Sequence variants of a minibinder against a bacterial decarboxylase

The target is bacterial 2-oxo-4-hydroxy-4-carboxy-5-ureidoimidazoline decarboxylase.

Target sequence: MQTMTAPMIAPLRLEDVNALSERAFVELLGEVFEHSPWVASRAFAARPFADISALHTAMVHEMQRANQAEKLALLCAHPELAGKAAQRGELTSASTQEQSRAGLNALNPQEMQRITDLNTAYRARHGFPFIVCVGQHTKDSIFSVFAQRVANAPAQEQVEALSQVTAIALLRLNKLISH

Starting binder sequence: MEVIMTKEQKEKLVVLVGKMFYVAPYMSEEQIFKEFKKALPEFSDKEILVLTKRYKKGIKKYWQ

Every structure and every effect on binding described here is a computed prediction, not a measurement.

Q: The starting binder is the first parent sequence. Its Ile4, in the N-terminal loop, rests against target Thr3 and Met4, while Gly18 in helix 1 grazes target Leu12, Leu28 and Leu176. What does Ile4Leu/Gly18Phe do?

A: This variant is predicted to bind far more weakly and is set aside. It has no reliable modelled position on the target, so its contacts cannot be described. A phenyl ring may simply not fit where glycine approaches the target's leucines, although the two mutations are not tested separately.

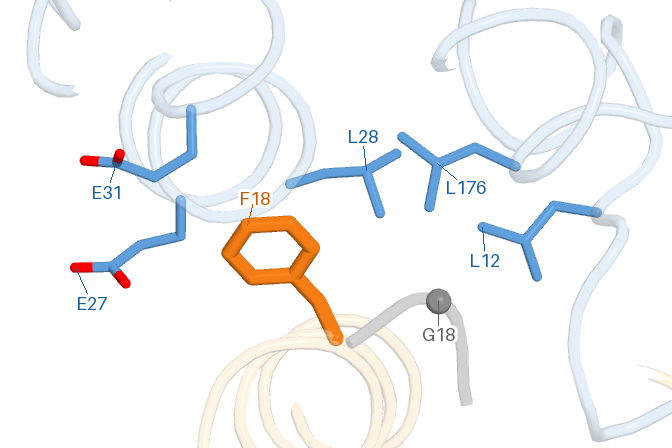
Gly18Phe is shown with the old residue in gray, the new side chain in orange, and target Leu12, Glu27, Leu28, Glu31 and Leu176 in blue. Dashes in these pictures mark polar contacts in a single prediction; some don't hold up in repeat predictions, and the text doesn't count them.

Q: Binder Lys10, in helix 1, lies against target Met4, Pro7 and Asp16 and forms a salt bridge with that aspartate. How does Lys10Phe fare?

A: The mutation is computed to be favorable and enters the parent sequence. Phe10 touches the same residues without the salt bridge, and binder Val14 now reaches target Pro7. Covering the nonpolar methionine and proline with a ring seems to be worth more than the charge pair.

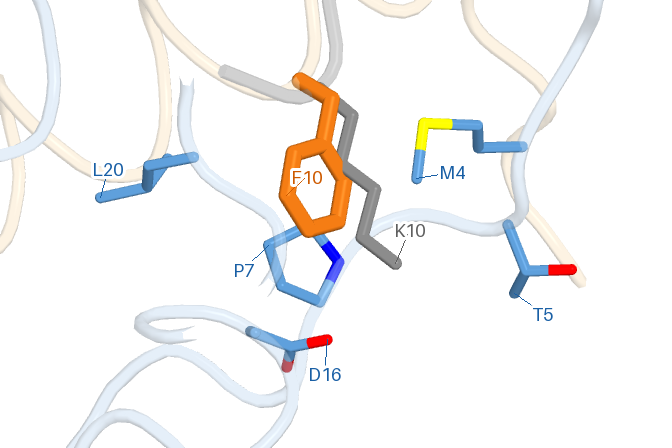
Lys10Phe is shown with target Met4, Thr5, Pro7, Asp16 and Leu20.

Q: Binder Met5, in the N-terminal loop, makes a backbone hydrogen bond with target Met4 and touches target Ala6. Leu13, in binder helix 1, meets target Pro7 and Ile9. What follows from Met5Leu/Leu13Phe?

A: The predicted effect is negative, so the parent sequence stands. Both new residues keep the old contacts, but binder Lys7 loses target Met4 and binder Val14 loses target Pro7. The altered shapes may nudge the target's N-terminal segment out of place, though neither mutation can be blamed alone.

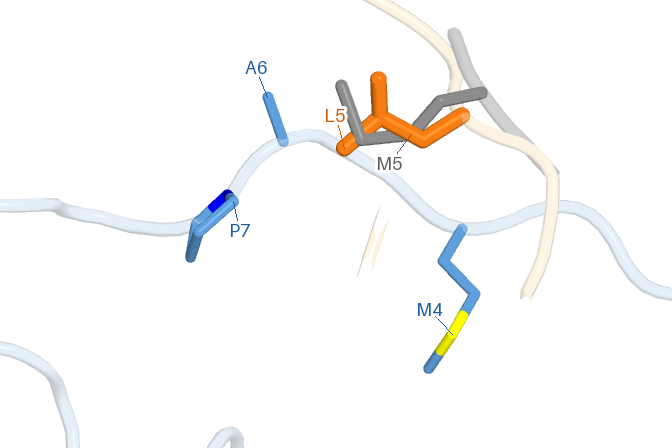
Met5Leu is shown beside target Met4, Ala6 and Pro7.

Q: Glu11, in binder helix 1, contacts target Leu20, Ser21 and Ala24, and hydrogen bonds to both the backbone and side chain of that serine. What happens with Glu11Asp?

A: The variant is predicted to bind more tightly and becomes the parent sequence. Asp11 retains both hydrogen bonds and still lies against target Leu20 and Ala24. Binder Phe10 gains target Ala19 and Leu20, and binder Arg54 gains target Ile9. Making the same bonds with a shorter side chain probably lets the helix settle closer.

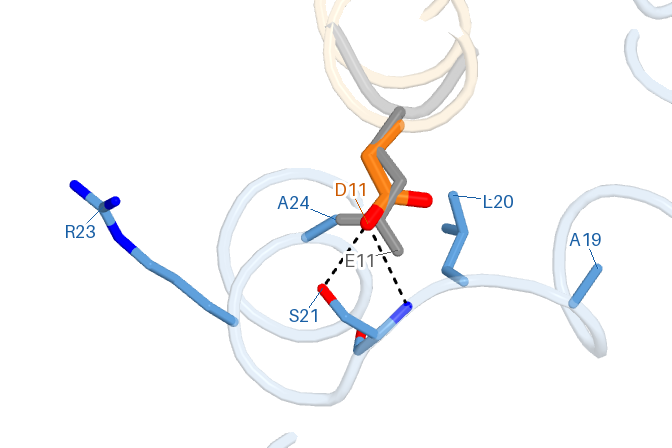
Glu11Asp is shown among target Ala19, Leu20, Ser21, Arg23 and Ala24.

Q: Binder Tyr26, in helix 1, only brushes target Gln97, whereas Tyr55, in helix 3, sits against target Ile9 and Ala10. What is the effect of removing both hydroxyls with Tyr26Phe/Tyr55Phe?

A: Predicted binding is essentially unchanged, and neither mutation is kept. Phe26 has no lasting contact with the target, and Phe55 keeps both partners. Neither hydroxyl appears to contribute much.

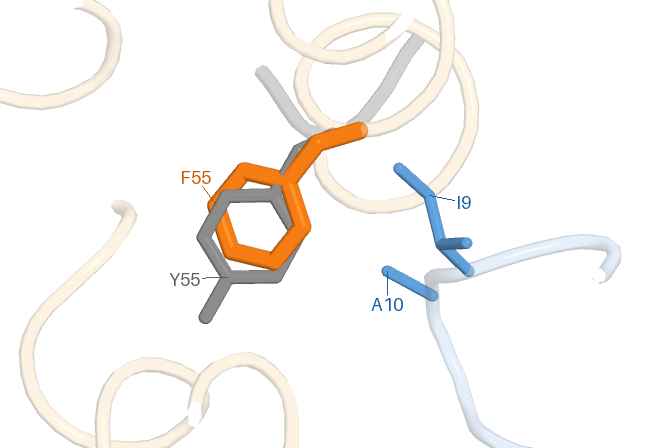
Tyr55Phe is shown with target Ile9 and Ala10.

Q: Binder Asp11 hydrogen bonds to target Ser21 and nestles against target Leu20 and Ala24. How does Asp11Ser compare?

A: It is computed to be strongly unfavorable, and aspartate stays. Ser11 loses both hydrogen bonds and only skims these residues. Binder Lys7 also loses a hydrogen bond to the backbone of target Ala19, and binder Phe10 parts from target Ala19 and Leu20. Since glutamate and aspartate both bond to the target serine, the site probably needs a carboxylate's reach and acceptor oxygens.

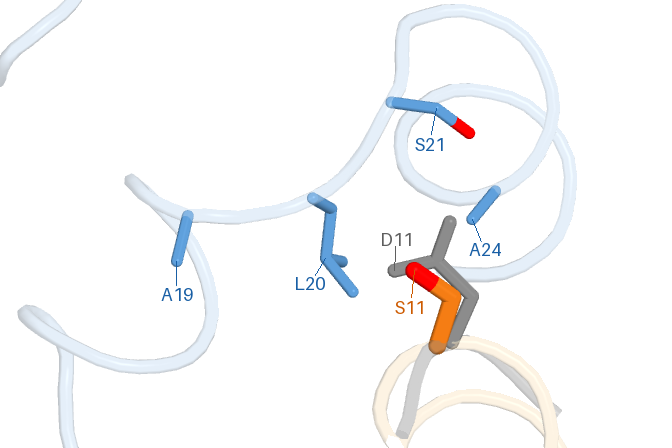
Asp11Ser is shown with target Ala19, Leu20, Ser21 and Ala24.

Q: Binder Tyr26 has a glancing contact with target Gln97, and Phe36, in binder helix 2, leans on target Ile9. What does Tyr26Gln/Phe36Met do?

A: The predicted effect is neutral, and the parent sequence is retained. Gln26 finds no steady partner, Met36 only grazes target Ile9, and binder Thr6 loses target Met1. Other binder residues also cover that isoleucine, which may make the ring at position 36 dispensable.

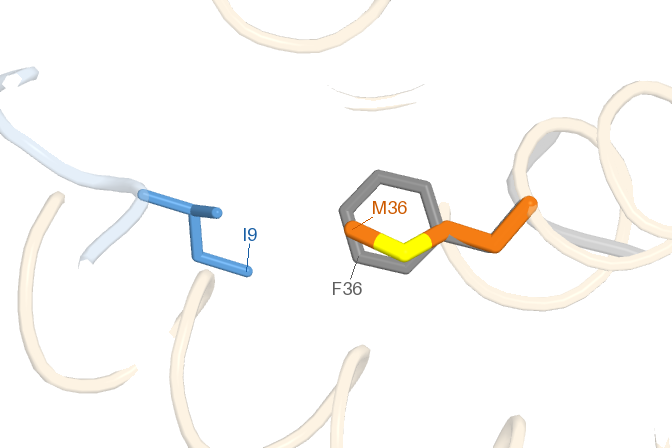
Phe36Met is shown next to target Ile9.

Q: In the parent sequence, Phe10 spans target Met4, Pro7, Asp16, Ala19 and Leu20. What comes of Phe10Leu?

A: This variant is predicted to bind more weakly, so phenylalanine remains. Leu10 reaches only target Met4 and Pro7, and binder Leu13 and Val14 both lose that proline. Binder Arg54 trades its contact with target Ile9 for a hydrogen bond to the backbone of target Ala6. Being nonpolar is apparently not enough here, and the broad ring likely helps by bridging the target's N-terminal segment and neighboring helix.

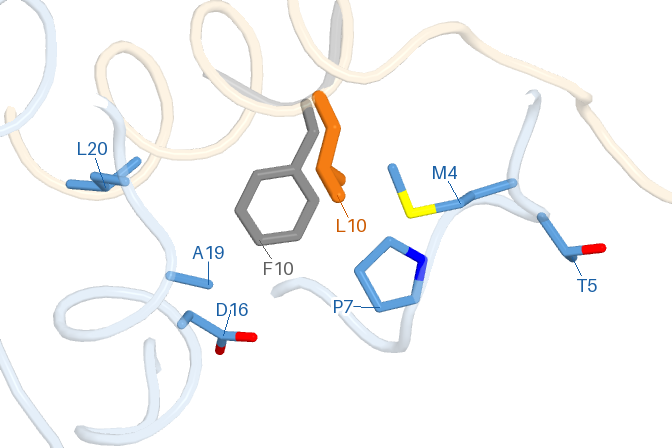
Phe10Leu is shown with target Met4, Thr5, Pro7, Asp16, Ala19 and Leu20.

Q: Tyr55, in binder helix 3, covers target Ile9 and Ala10. How does Tyr55Ile fare?

A: The mutation is computed to be unfavorable and is dropped. Ile55 keeps target Ile9, but both it and binder Ile59 lose target Ala10, while binder Met5 adds packing against target Met4. Phenylalanine at position 55 preserves both contacts, so the useful feature is probably the aromatic ring, which extends farther than isoleucine.

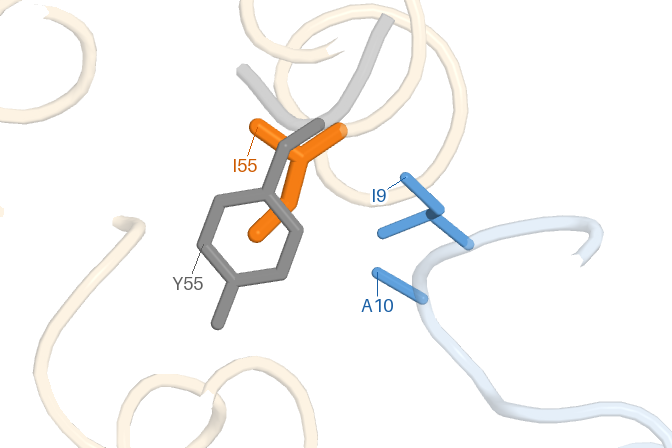
Tyr55Ile is shown beside target Ile9 and Ala10.

Q: One turn along helix 3, binder Ile59 touches target Ala10. What happens with Ile59Arg?

A: The variant is predicted to bind about as tightly as the parent sequence and is not adopted. Arg59 hardly meets the alanine. Binder Tyr22 exchanges target Ser93 and Gln97 for Leu176, binder Val23 picks up target Ser93, and binder Phe21 loses target Lys175. These gains and losses may roughly cancel.

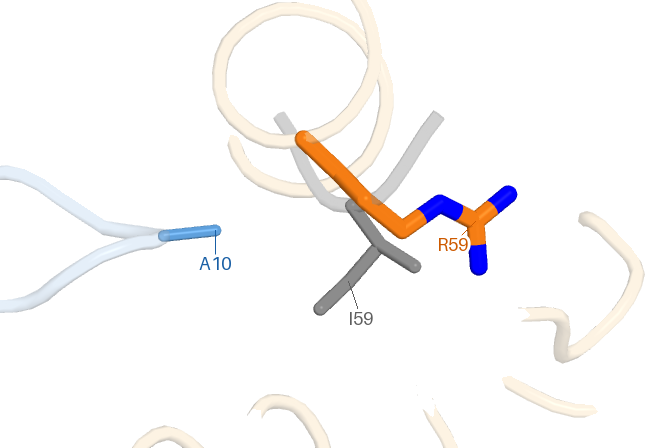
Ile59Arg is shown with target Ala10.

Q: Binder Arg54, also in helix 3, lies against target Ile9. What is the effect of Arg54Gln?

A: It is computed to be neutral, and arginine stays. Gln54 touches the same isoleucine, binder Met5 gains packing with target Met4, and binder Lys7 forms a backbone hydrogen bond with target Gln2. A contact with a nonpolar side chain presumably has little use for arginine's charge.

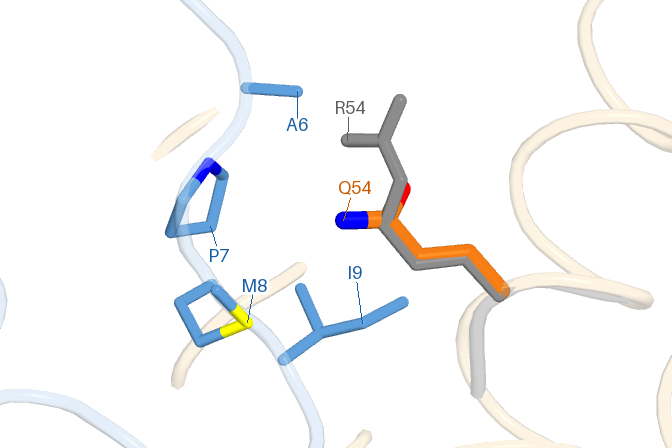
Arg54Gln is shown with target Ala6, Pro7, Met8 and Ile9.

Q: Glu2, near the tip of the binder's N-terminal loop, makes only faint contact with target Thr5 in the parent sequence. What does Glu2Ser do?

A: Predicted binding hardly moves, and the mutation is not carried forward. Ser2 is just as loosely associated with the threonine, which suggests a peripheral position. Contacts again appear between binder Met5 and target Met4 and between binder Lys7 and target Gln2, without evident benefit.

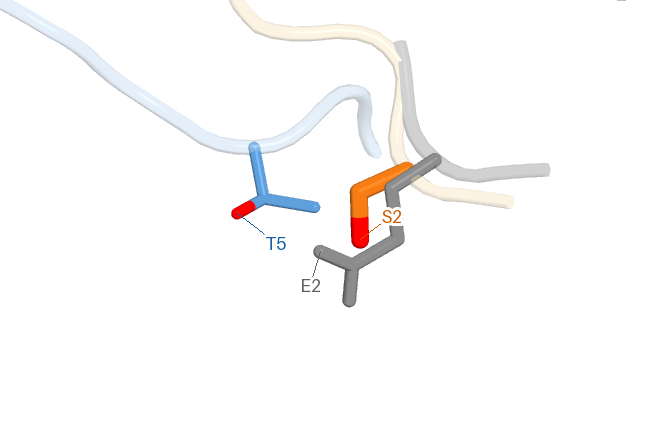
Glu2Ser is shown near target Thr5.

Q: Binder Trp63, at the end of helix 3, lightly touches target Gln97, Arg101 and Lys175. How does Trp63Tyr compare?

A: The predicted effect is negligible, leaving the parent sequence as it is. Tyr63 brushes only target Gln97, and binder Phe21 loses target Lys175. Both rings at position 63 seem too loosely engaged for their difference to matter.

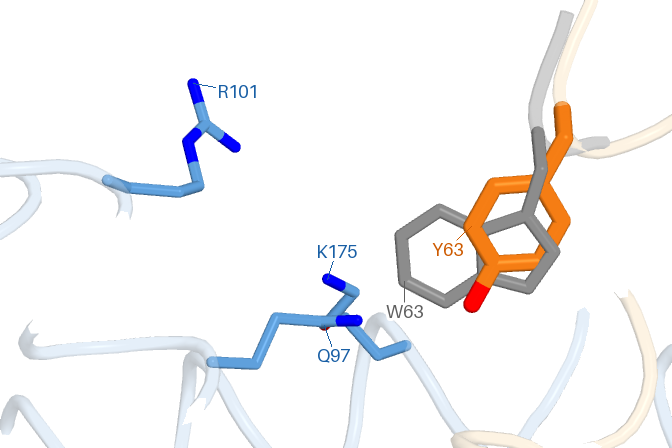
Trp63Tyr is shown with target Gln97, Arg101 and Lys175.

Q: In the N-terminal loop of the parent sequence, Ile4 rests on target Thr3. What follows from Ile4Lys?

A: This mutation is computed to be neither favorable nor unfavorable, and isoleucine is kept. Lys4 maintains the threonine contact, and binder Met5 adds packing with target Met4. The loop probably holds mainly through its backbone. Such tolerance also points to Gly18Phe as the likelier cause of the large predicted loss with Ile4Leu/Gly18Phe, without proving it.

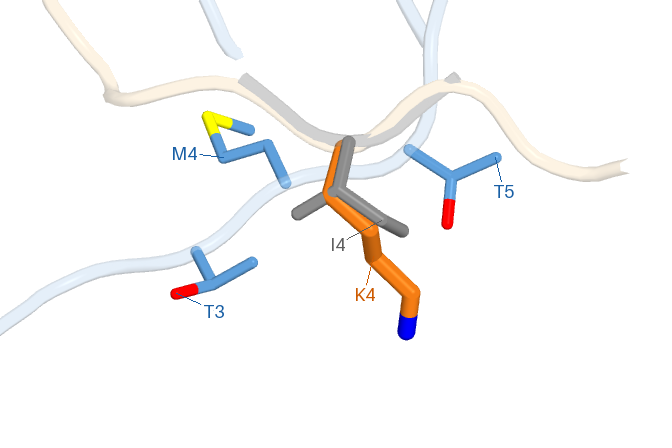
Ile4Lys is shown alongside target Thr3, Met4 and Thr5.

Q: Val15, in binder helix 1, faces Ala24 and Glu27 on a target helix and touches both. What happens with Val15Trp?

A: The predicted effect is strongly negative, so valine remains. The binder can no longer be placed on the target with any certainty. A likely explanation is that the two helices approach too closely to admit a bulky indole ring.

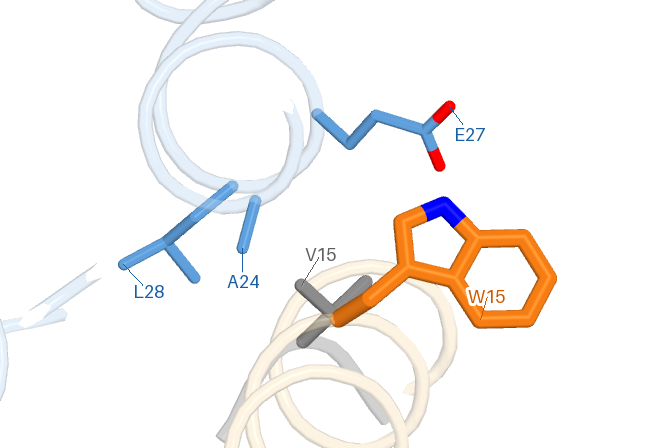
Val15Trp is shown with target Ala24, Glu27 and Leu28.

Q: Binder Val17, in helix 1, contacts target Ile9 and Leu12, while Tyr62, in helix 3, just skims target Asn174 and Lys175. How does Val17Ser/Tyr62Val fare?

A: The predicted effect is positive, and both mutations join the parent sequence. Ser17 keeps only target Ile9, and Val62 settles against target Pro11. Binder Phe21 gains target Leu176, while binder Arg54 loses target Ile9. Smaller side chains may allow a better fit of the surrounding nonpolar surfaces, but the credit cannot be divided between the two mutations.

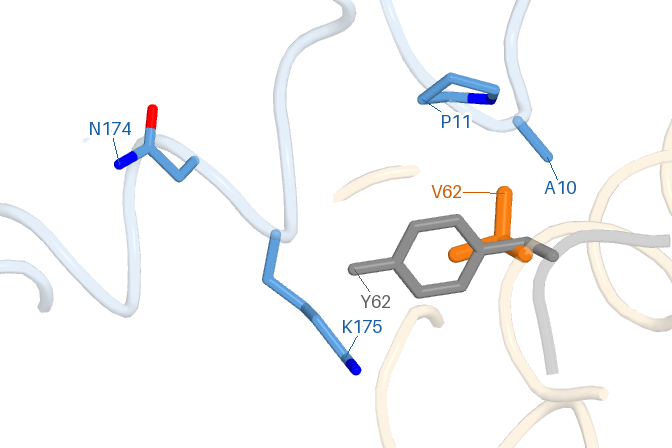
Tyr62Val is shown with target Ala10, Pro11, Asn174 and Lys175.

Q: Lys19, in binder helix 1, has only a marginal contact with target Glu27 in the parent sequence. What does Lys19Tyr do?

A: The variant is predicted to bind about equally well, and lysine stays. Tyr19 makes no persistent contact with the target. Although the lysine forms a salt bridge with that glutamate in the starting design, it seems to contribute little in this background.

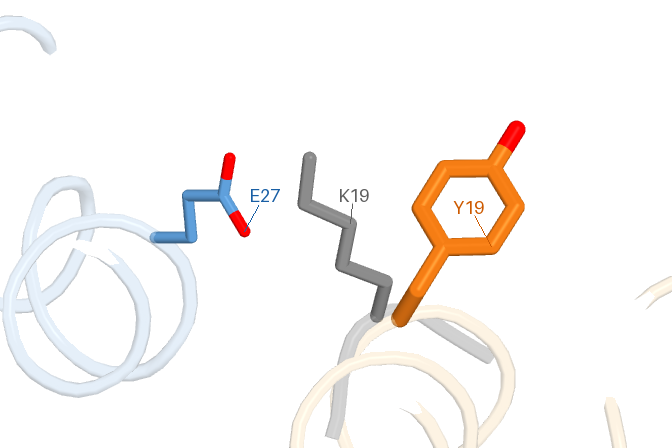
Lys19Tyr is shown near target Glu27.

The best design overall carries Lys10Phe/Glu11Asp/Val17Ser/Tyr62Val. It is predicted to bind far more tightly than the starting binder, and its interface is modelled with confidence.

Final binder sequence: MEVIMTKEQFDKLVVLSGKMFYVAPYMSEEQIFKEFKKALPEFSDKEILVLTKRYKKGIKKVWQ

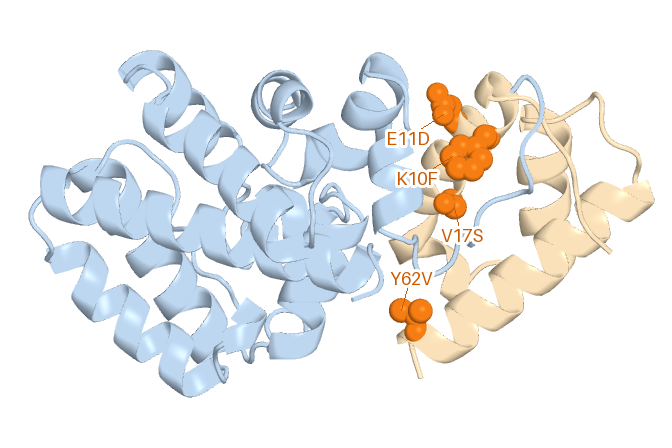
The whole final complex is shown with the target in pale blue, the binder in pale orange and the side chains that differ from the start as orange spheres.

The predictions favor a binder that holds the target's N-terminal segment, from Thr3 to Leu12, while laying helix 1 against the target surface from Asp16 to Glu27. Binder Val3 and Met5 pair with the target backbone, and binder Leu13 and Val14 supply nonpolar cover around target Pro7. Binder Phe21, Tyr22 and Trp63 extend the interface toward target Gln97 and Lys175.

The clearest predicted preferences in the binder are an aromatic ring at position 10, a short carboxylate at 11 to hydrogen bond with target Ser21, a compact side chain at 15 and an aromatic ring at 55 over target Ile9 and Ala10. Serine at 17 and valine at 62 are favored as a pair. Binder positions 2, 4, 19, 26, 36, 54, 59 and 63 can accept some substitution with little predicted change. The predictions argue against great bulk at 15 and probably 18, against serine at 11, against branched aliphatic residues in place of the rings at 10 and 55, and against the combination Met5Leu/Leu13Phe.